The target is a type III secretion protein from Paracoccus.

Target sequence: MMTSAVPADQTDDLHLLMATAILCGQRGVEAHLLPVFDSWALAYPRDALAGIGRGLYLLGQGDAESAFQTIRHAAENSLTRADQARDVLESLAADLPQYAG

Starting nanobody, numbered sequentially along the chain: EVQLVESGGGLVQPGGSLRLSCAASGRTSSIIIMAWFRQAPGQEREFVAGINWIFEVTLYADSVRGRFTNSRDNSKNTLYLQMNSLRAEDTAVYYCAAKGARDLELDSFDPSYSYWGQGTLVTVSS

This is the structural model for those sequences.
């Protein structure tokens, strides 16, 4: 049985939309996901999740160089989730070492 | 290369408690999602609980919600499963599993997890 990690609490509508958008971006879905990430960045301008999401979306589209740049920028410039952004970079670098750095 | 080692299993009476630990070593920054699965004799392996570090959420299987608590230490190298109000049905080998950033879905589909521990046996018996 599959159990989704995405919460269904309506008080977290933007959180749910963001989690869904990130997962869709990783699957390479042809959808307009950037407005979702932009909405997160407006609501939480010091949180790295928008940059993580944009980067994973770019990776799902095949643009690993821009993906790493985007996530690295988020890790360097955020107050919250900066550690998560760094961990994402290190996790991706294990599979794509040519973009580490 | 990530290694996961579970500990804390044992024999307890119904209604008792145990705390399982999963120690991660190696490239632990590669780990984004950690989860517990369990397998009773003659049964399929089933999801118990999991944590997604990016979304900062924890998910529990219906059968353990309210009785089990999943948590990590501050270094995020150790995952804990606090098991309270244990029942005979909780008897199983408990496995720690982990995966990286390429798939952020916290789910019960065990082939999506890249790293597995050896398991620790929990027996709930009078």
């Amino acid at each position: 049985m599959m159990t989704s990690a995405v919460p269904a609490d309506q008080t977290d509508d933007l959180h749910l939309l963001m989690a869904t958008a990130i997962l869709c971006g990783q699957r390479g879905v042809e959808a307009h996901l950037l407005p979702v990430f932009d909405s997160w960045a407006l609501a939480y301008p010091r949180d790295a999740l928008a940059g993580i999401g944009r980067g994973l979306y770019l990776l799902g589209q095949g643009d690993a160089e821009s993906a790493f740049q985007t996530i690295r920028h988020a890790a360097e410039n955020s107050l919250t989730r900066a550690d998560q952004a760094r961990d994402v970079l290190e996790s991706l670098a294990a599979d794509l070492p040519q973009y580490a750095g | 290369e990530v290694q996961l080692v579970e500990s804390g299993g044992g024999l307890v009476q119904p209604g008792g408690s145990l705390r399982l630990s999963c120690a991660a070593s190696g490239r632990t920054s590669s780990i984004i999602i950690m989860a517990w699965f369990r397998q009773a004799p003659g049964q399929e392996r089933e999801f118990v609980a999991g944590i997604n570090w990016i979304f900062e959420v924890t998910l529990y299987a219906d059968s353990v919600r309210g009785r089990f608590t999943n948590s990590r230490d501050n270094s995020k190298n150790t995952l804990y499963l606090q098991m309270n109000s244990l029942r005979a049905e909780d008897t199983a080998v408990y496995y720690c599993a982990a995966k990286g950033a390429r798939d952020l879905e916290l789910d019960s589909f065990d082939p999506s997890y890249s790293y597995w521990g050896q398991g620790t046996l929990v027996t709930v018996s009078s």

Every structure and binding outcome described here comes from computation rather than experiment.

The first mutant has threonine in place of Ile32, methionine in place of Thr58 and leucine in place of Arg102. It is predicted to bind more tightly and becomes the incumbent. In CDR3, Leu102 gives up arginine's salt bridge to target Asp95, keeps the backbone hydrogen bond to Gln26, and extends its packing from Leu92 to Val88 and Ser91. Thr32 in CDR1 loses isoleucine's hold on target Asp87, Val88 and Ser91, while Met58 in CDR2 only grazes the target. Leucine plausibly suits this largely nonpolar patch, but the pose shifts and no single mutation can take the credit.

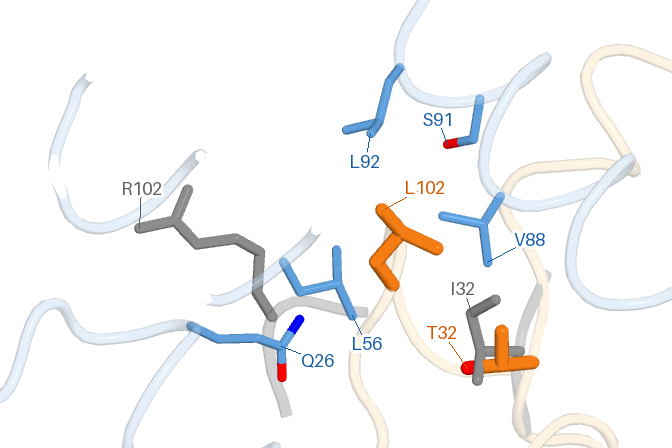
Leucine in place of Arg102 and threonine in place of Ile32 near target Gln26, Val88, Ser91 and Leu92, with the old binder overlaid on the new pose, old side chains gray, new ones orange and target residues blue. Here and below, any dashes link polar atoms that lie close in one sampled model; only those that persist from model to model count as bonds in the text.

Threonine in place of Ile33 is expected to enhance affinity, and it is carried forward. Neither side chain at this CDR1 position makes a lasting contact with the target, so the contacts do not explain the gain.

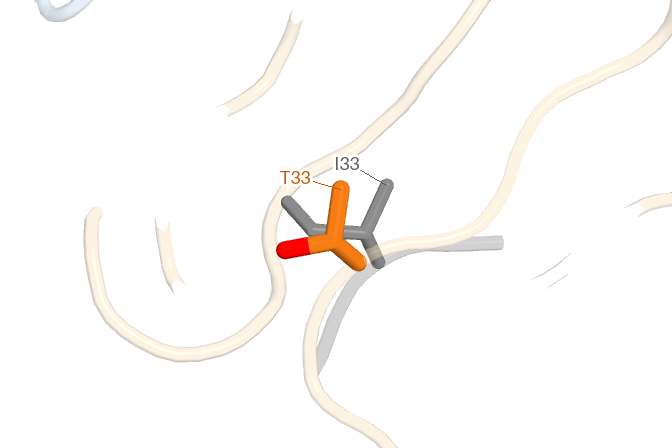
Threonine in place of Ile33, with no target residue near enough to draw.

With leucine in place of Phe55, the nanobody is predicted to bind more weakly, and the incumbent stays. Both side chains rest on target Ala19 and Ile22; leucine adds Leu23, and its backbone hydrogen bond goes to His15 instead of Arg81. As the pose shifts, its CDR2 neighbor Ile54 gains target Ile52 and Val88. However, nanobody Ser29 loses its packing and Trp53 its backbone bond to target Gln84, which may outweigh those gains.

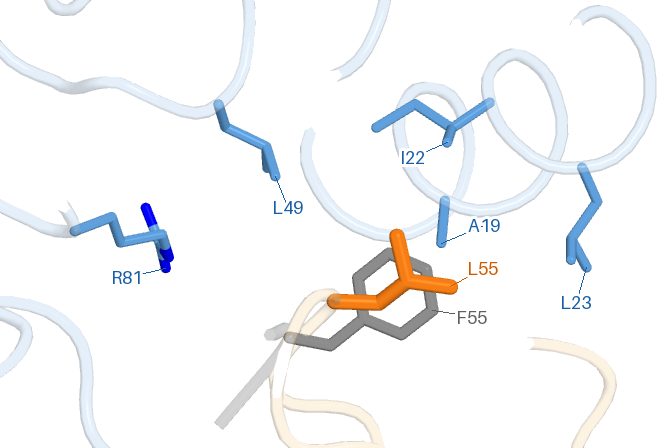
Leucine in place of Phe55, beside target Ala19, Ile22, Leu23, Leu49 and Arg81.

Leucine in place of Phe55, together with threonine in place of Tyr113, is predicted to improve binding, and both mutations enter the incumbent. Leu55 and Ile54 make the same new contacts as in the previous mutant. In the shifted pose, nanobody Ser30 gains a backbone hydrogen bond to target Ser91, while Ser29 again loses its packing and the nanobody's own Arg27 loses a salt bridge to target Asp95. Only position 113, in CDR3, separates the two mutants, yet neither residue there steadily touches the target, so its effect is presumably indirect.

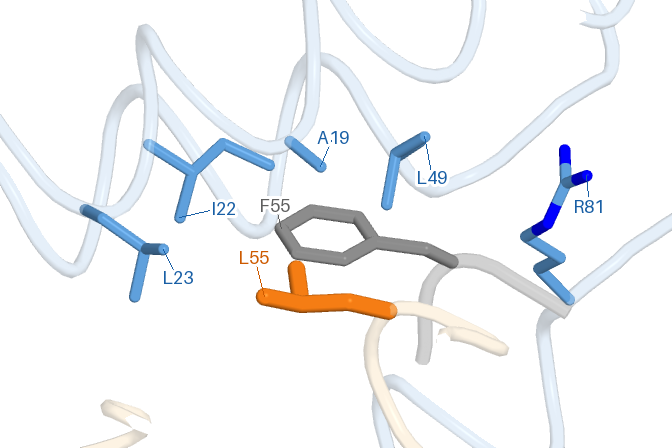
Leucine in place of Phe55 in the double mutant, with target Ala19, Ile22, Leu23, Leu49 and Arg81.

The next mutant carries glutamine in place of Glu56 and tyrosines in place of Gly100 and Ala101. It is predicted to bind far more weakly. In the incumbent, Glu56 in CDR2 forms a salt bridge with target Arg81 and a hydrogen bond with Gln84, and Ala101 in CDR3 nestles against target Val88 and Leu92. The mutant cannot be placed reliably, so crowding by the rings and loss of the charge are only candidate causes.

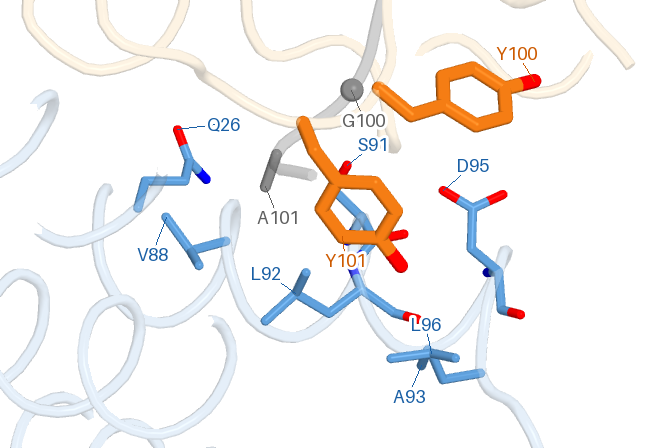
Tyrosines in place of Gly100 and Ala101, overlaid on the incumbent's pose near target Gln26, Val88, Ser91 and Leu92.

Leucine in place of Trp53, proline in place of Ala101 and phenylalanine in place of Glu105 are together expected to reduce affinity sharply. No dependable pose emerges. Trp53 and Glu105 only skim the target, whereas the backbone of Ala101 hydrogen-bonds to target Gln26 and Ser91. Proline lacks an amide hydrogen and restricts the backbone, making it a reasonable but unproven suspect.

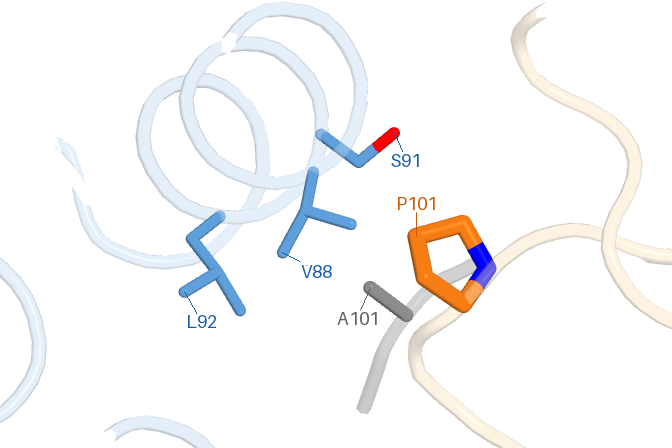
Proline in place of Ala101, beside target Val88, Ser91 and Leu92.

A mutant with arginine in place of Leu55, glutamate in place of Asp103 and aspartate in place of Glu105 is predicted to impair binding severely. Its placement is uncertain. Arginine would bring a charge to the nonpolar patch of target Ala19, Ile22 and Leu23, and lengthening Asp103 in CDR3 could disturb its salt bridge to target Arg27.

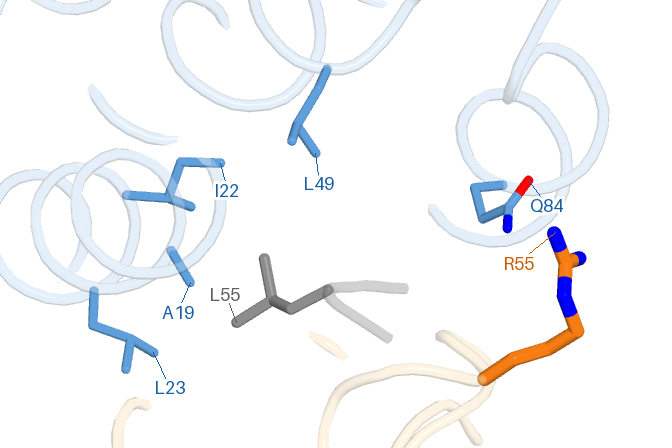
Arginine in place of Leu55, overlaid on the incumbent's pose near target Ala19, Ile22, Leu23 and Leu49.

Alanine in place of Gly100 with valine in place of Ala101 is predicted to bind much more weakly. Although the additions are small, the complex has no trustworthy pose. Gly100 lies just beside target Ser91 and Ala101 already meets target Val88 and Leu92, so this stretch of CDR3 may have little spare room, or may need glycine's flexibility.

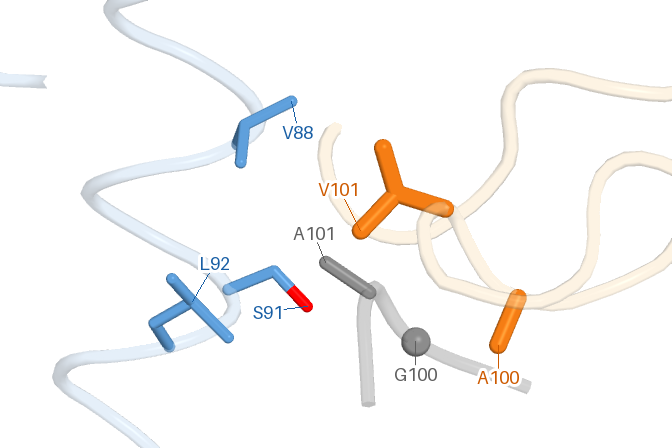
Alanine in place of Gly100 and valine in place of Ala101, facing target Val88, Ser91 and Leu92.

Methionine in place of Ile54, tyrosine in place of Val57 and aspartate in place of Glu105 are expected to reduce affinity greatly. Of the original residues, only Ile54 is well packed, against target Ile52, Gln84 and Val88. Flexible methionine might fit there less well, or tyrosine might crowd the interface, but without a reliable pose the cause stays open.

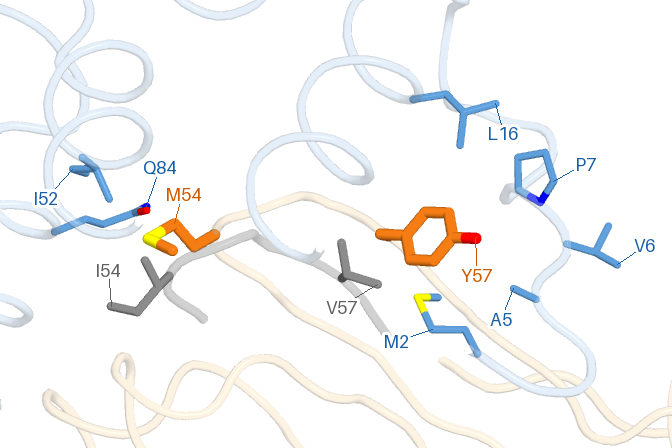
Methionine in place of Ile54 and tyrosine in place of Val57, with target residues including Leu16, Ile52 and Gln84.

With asparagine in place of Ser30, valine in place of Ile54 and aspartate in place of Glu56, the nanobody is predicted to bind more weakly. Asn30 preserves the backbone bond to target Ser91, Val54 still meets target Ile52 and Val88, and Asp56 still pairs with target Arg81. Both shortened CDR2 side chains lose target Gln84, however, which may cost more than the new contacts elsewhere return.

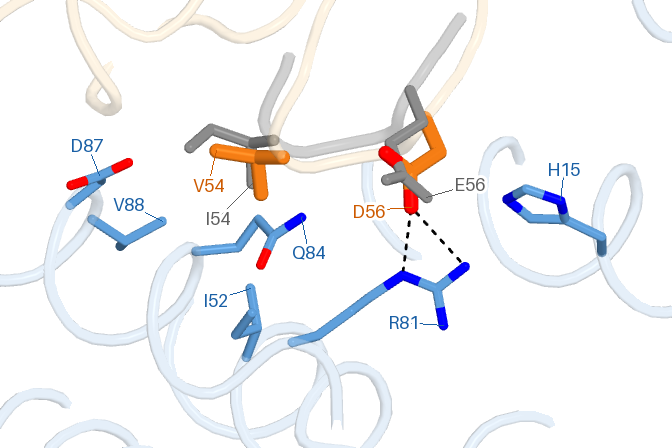
Valine in place of Ile54 and aspartate in place of Glu56, near target Ile52, Arg81, Gln84 and Val88.

Threonine in place of Asp103 is predicted to impair binding severely. The salt bridge to target Arg27 disappears, and the neutral threonine merely brushes target Gln26. Contacts gained by nanobody Ser29, Ser30 and Glu105 do not compensate. As a lone mutation, this is good evidence that the charge pair matters.

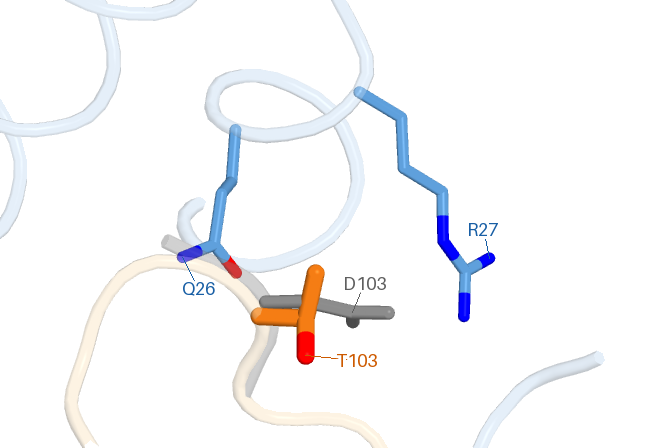
Threonine in place of Asp103, beside target Gln26 and Arg27.

Serine in place of Leu55 is expected to reduce affinity greatly, and the nanobody finds no convincing pose. A small polar side chain probably cannot cover target Ala19, Ile22 and Leu23 as leucine does. Since phenylalanine also supports a defined complex, the position seems to need hydrophobic bulk.

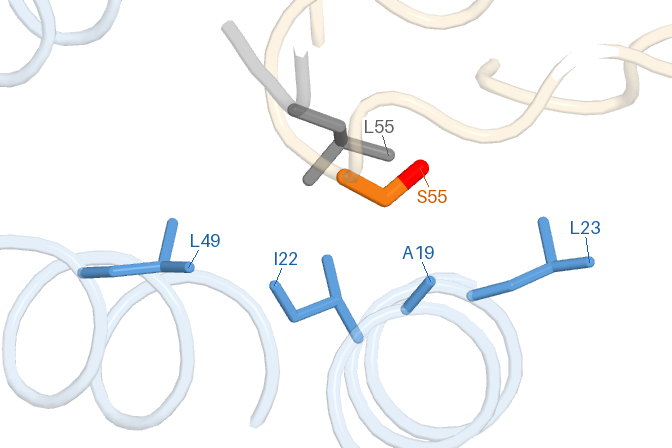
Serine in place of Leu55, facing target Ala19, Ile22, Leu23 and Leu49.

The mutant with tyrosine in place of Leu102 is predicted to bind far more weakly. Tyrosine retains leucine's contacts and adds packing on target Ser91 and a hydrogen bond to Asp95. Next door, though, Ala101 loses its backbone bond to target Gln26 and its packing on Leu92, and nanobody Glu56 lets go of target Gln84. The larger ring appears to gain its contacts at the expense of others.

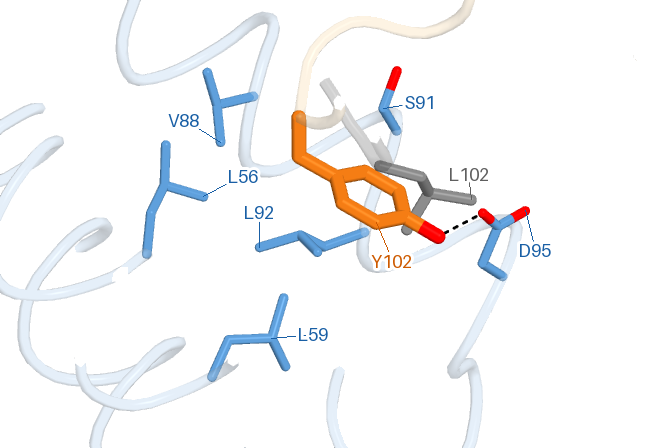
Tyrosine in place of Leu102 near target Val88, Ser91, Leu92 and Asp95, with the old binder overlaid on the new pose.

Leucine in place of Trp53, combined with the original threonine in place of Met58, is predicted to impair binding. Trp53 lightly touches target Gln84 and Asp87, leucine reaches only Gln84, and position 58 has no stable contact either way. Such small differences in CDR2 do little to explain the result.

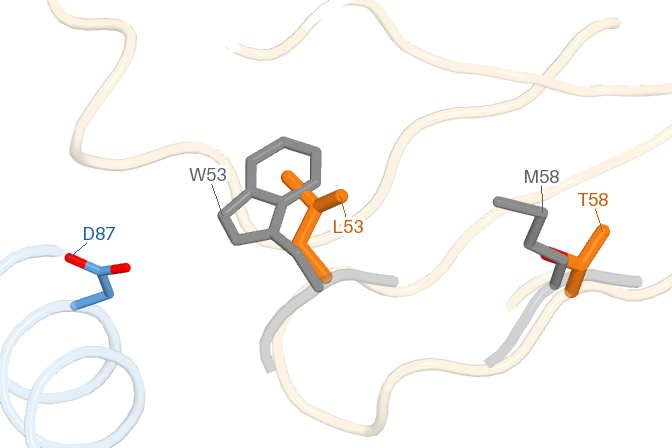
Leucine in place of Trp53 and threonine in place of Met58, with target Asp87.

Serine in place of Thr32 is expected to reduce affinity sharply. Removing the methyl group costs only a glancing contact with target Ser91, but the pose shifts and nanobody Ala101 comes off target Leu92, even as Ser29 and Trp53 in the nanobody gain hydrogen bonds. Thr32 may help seat the loops, since its own contact hardly accounts for so large a loss.

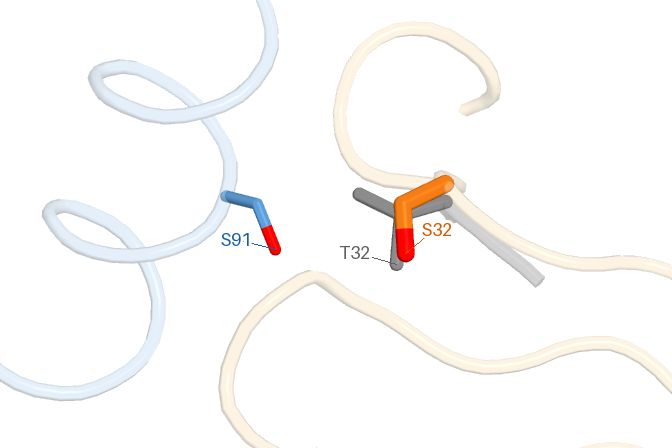
Serine in place of Thr32, beside target Ser91.

With glutamine in place of Thr32 and histidine in place of Asp103, the nanobody is predicted to bind much more weakly. Gln32 only skims target Gln84, Asp87 and Val88, and His103 forfeits the salt bridge to target Arg27. The pose also moves, parting Ile54 from target Ile52 and Glu56 from target Gln84. The lost charge echoes the Thr103 mutant, though either mutation could contribute.

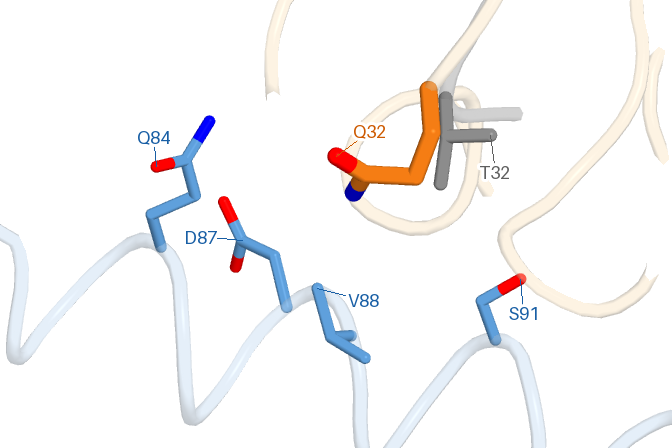
Glutamine in place of Thr32, near target Gln84, Asp87, Val88 and Ser91.

Arginine in place of Ile54 plus isoleucine in place of Leu104 is predicted to impair binding severely. The complex cannot be modelled with confidence. Arginine would put a long, charged side chain against target Ile52 and Val88, while branching close to the backbone at CDR3 position 104 might strain its hydrogen bond to target Gln26.

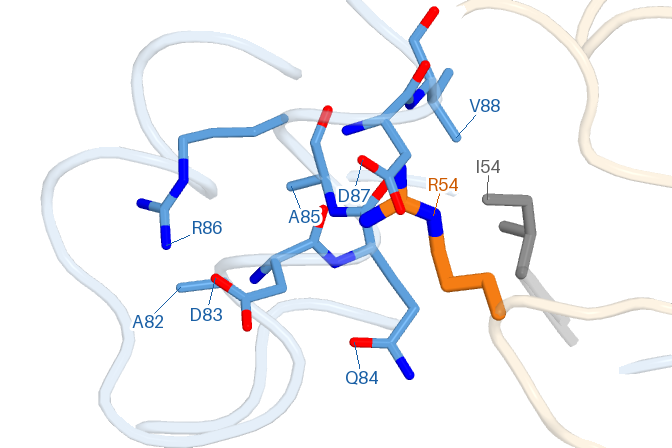
Arginine in place of Ile54, overlaid on the incumbent's pose along target Ala82 to Val88.

Tryptophan in place of Glu105 leaves predicted affinity essentially unchanged, and the incumbent stays. Where glutamate only grazes target Leu23 and Arg27, tryptophan lies against both and hydrogen-bonds to the Leu23 backbone. This CDR3 position seems to accommodate a large ring without profiting from the extra contact.

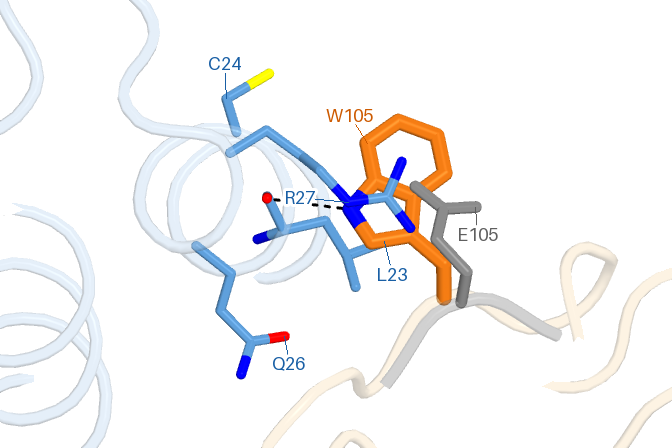
Tryptophan in place of Glu105, beside target Leu23, Cys24, Gln26 and Arg27.

Glycine in place of Ser30, asparagine in place of Leu102 and threonine in place of Leu104 are expected to reduce affinity greatly. All three positions keep their backbone hydrogen bonds, and the new polar side chains add bonds to target Asp95 and Gln26. Yet position 102 stops packing on target Leu92 and Asp95, and in the shifted pose Leu55 leaves target Ile22 and Leu23. Hydrogen bonds, which must compete with water, may be a poor exchange for that packing.

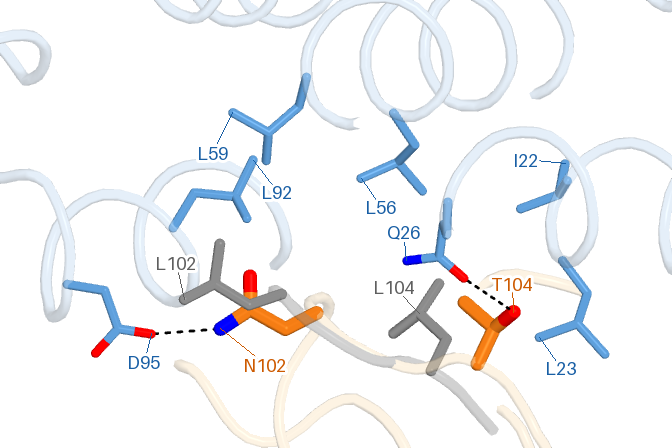
Asparagine in place of Leu102 and threonine in place of Leu104, near target Ile22, Leu23, Gln26, Leu92 and Asp95.

The best design overall is therefore the fourth mutant, which carries Thr32, Thr33, Leu55, Met58, Leu102 and Thr113 and is predicted to bind far more tightly than the starting nanobody.

Final sequence: EVQLVESGGGLVQPGGSLRLSCAASGRTSSITTMAWFRQAPGQEREFVAGINWILEVMLYADSVRGRFTNSRDNSKNTLYLQMNSLRAEDTAVYYCAAKGALDLELDSFDPSTSYWGQGTLVTVSS

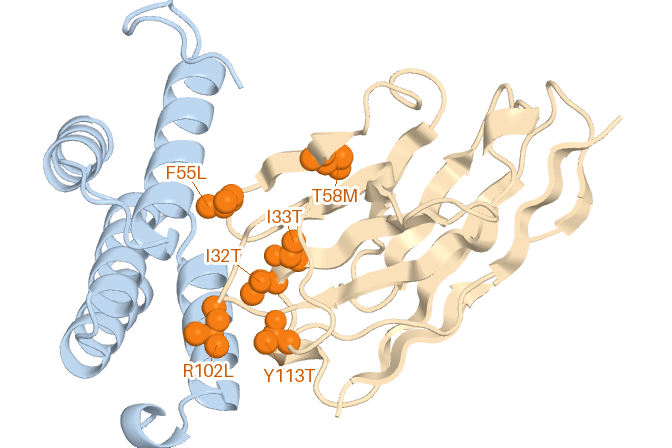
The whole final complex, with the target pale blue, the nanobody pale orange and side chains that differ from the start as orange spheres.

Against this target, the predictions favor closely fitted hydrophobic side chains supported by salt bridges. In CDR2, that means isoleucine at 54 against target Ile52, Gln84 and Val88, leucine at 55 (when accompanied by Thr113) on target Ala19, Ile22 and Leu23, and glutamate at 56 reaching target Arg81 and Gln84. In CDR3, they favor keeping Gly100 and Ala101 small, with leucine at 102 on target Leu92 and aspartate at 103 paired with target Arg27. Backbone hydrogen bonds to target Gln26 and Ser91, and a salt bridge from framework Lys76 to target Asp87, complete the interface. The nanobody's threonines at 32, 33 and 113 are favored despite making little or no contact.

The predictions disfavor removing the charge at 103, putting a small polar residue at 55, enlarging 102 to tyrosine or trimming 32 to serine. Less directly, because the mutations came in combination, they also argue against arginine at 54 or 55 and added bulk at 100 and 101.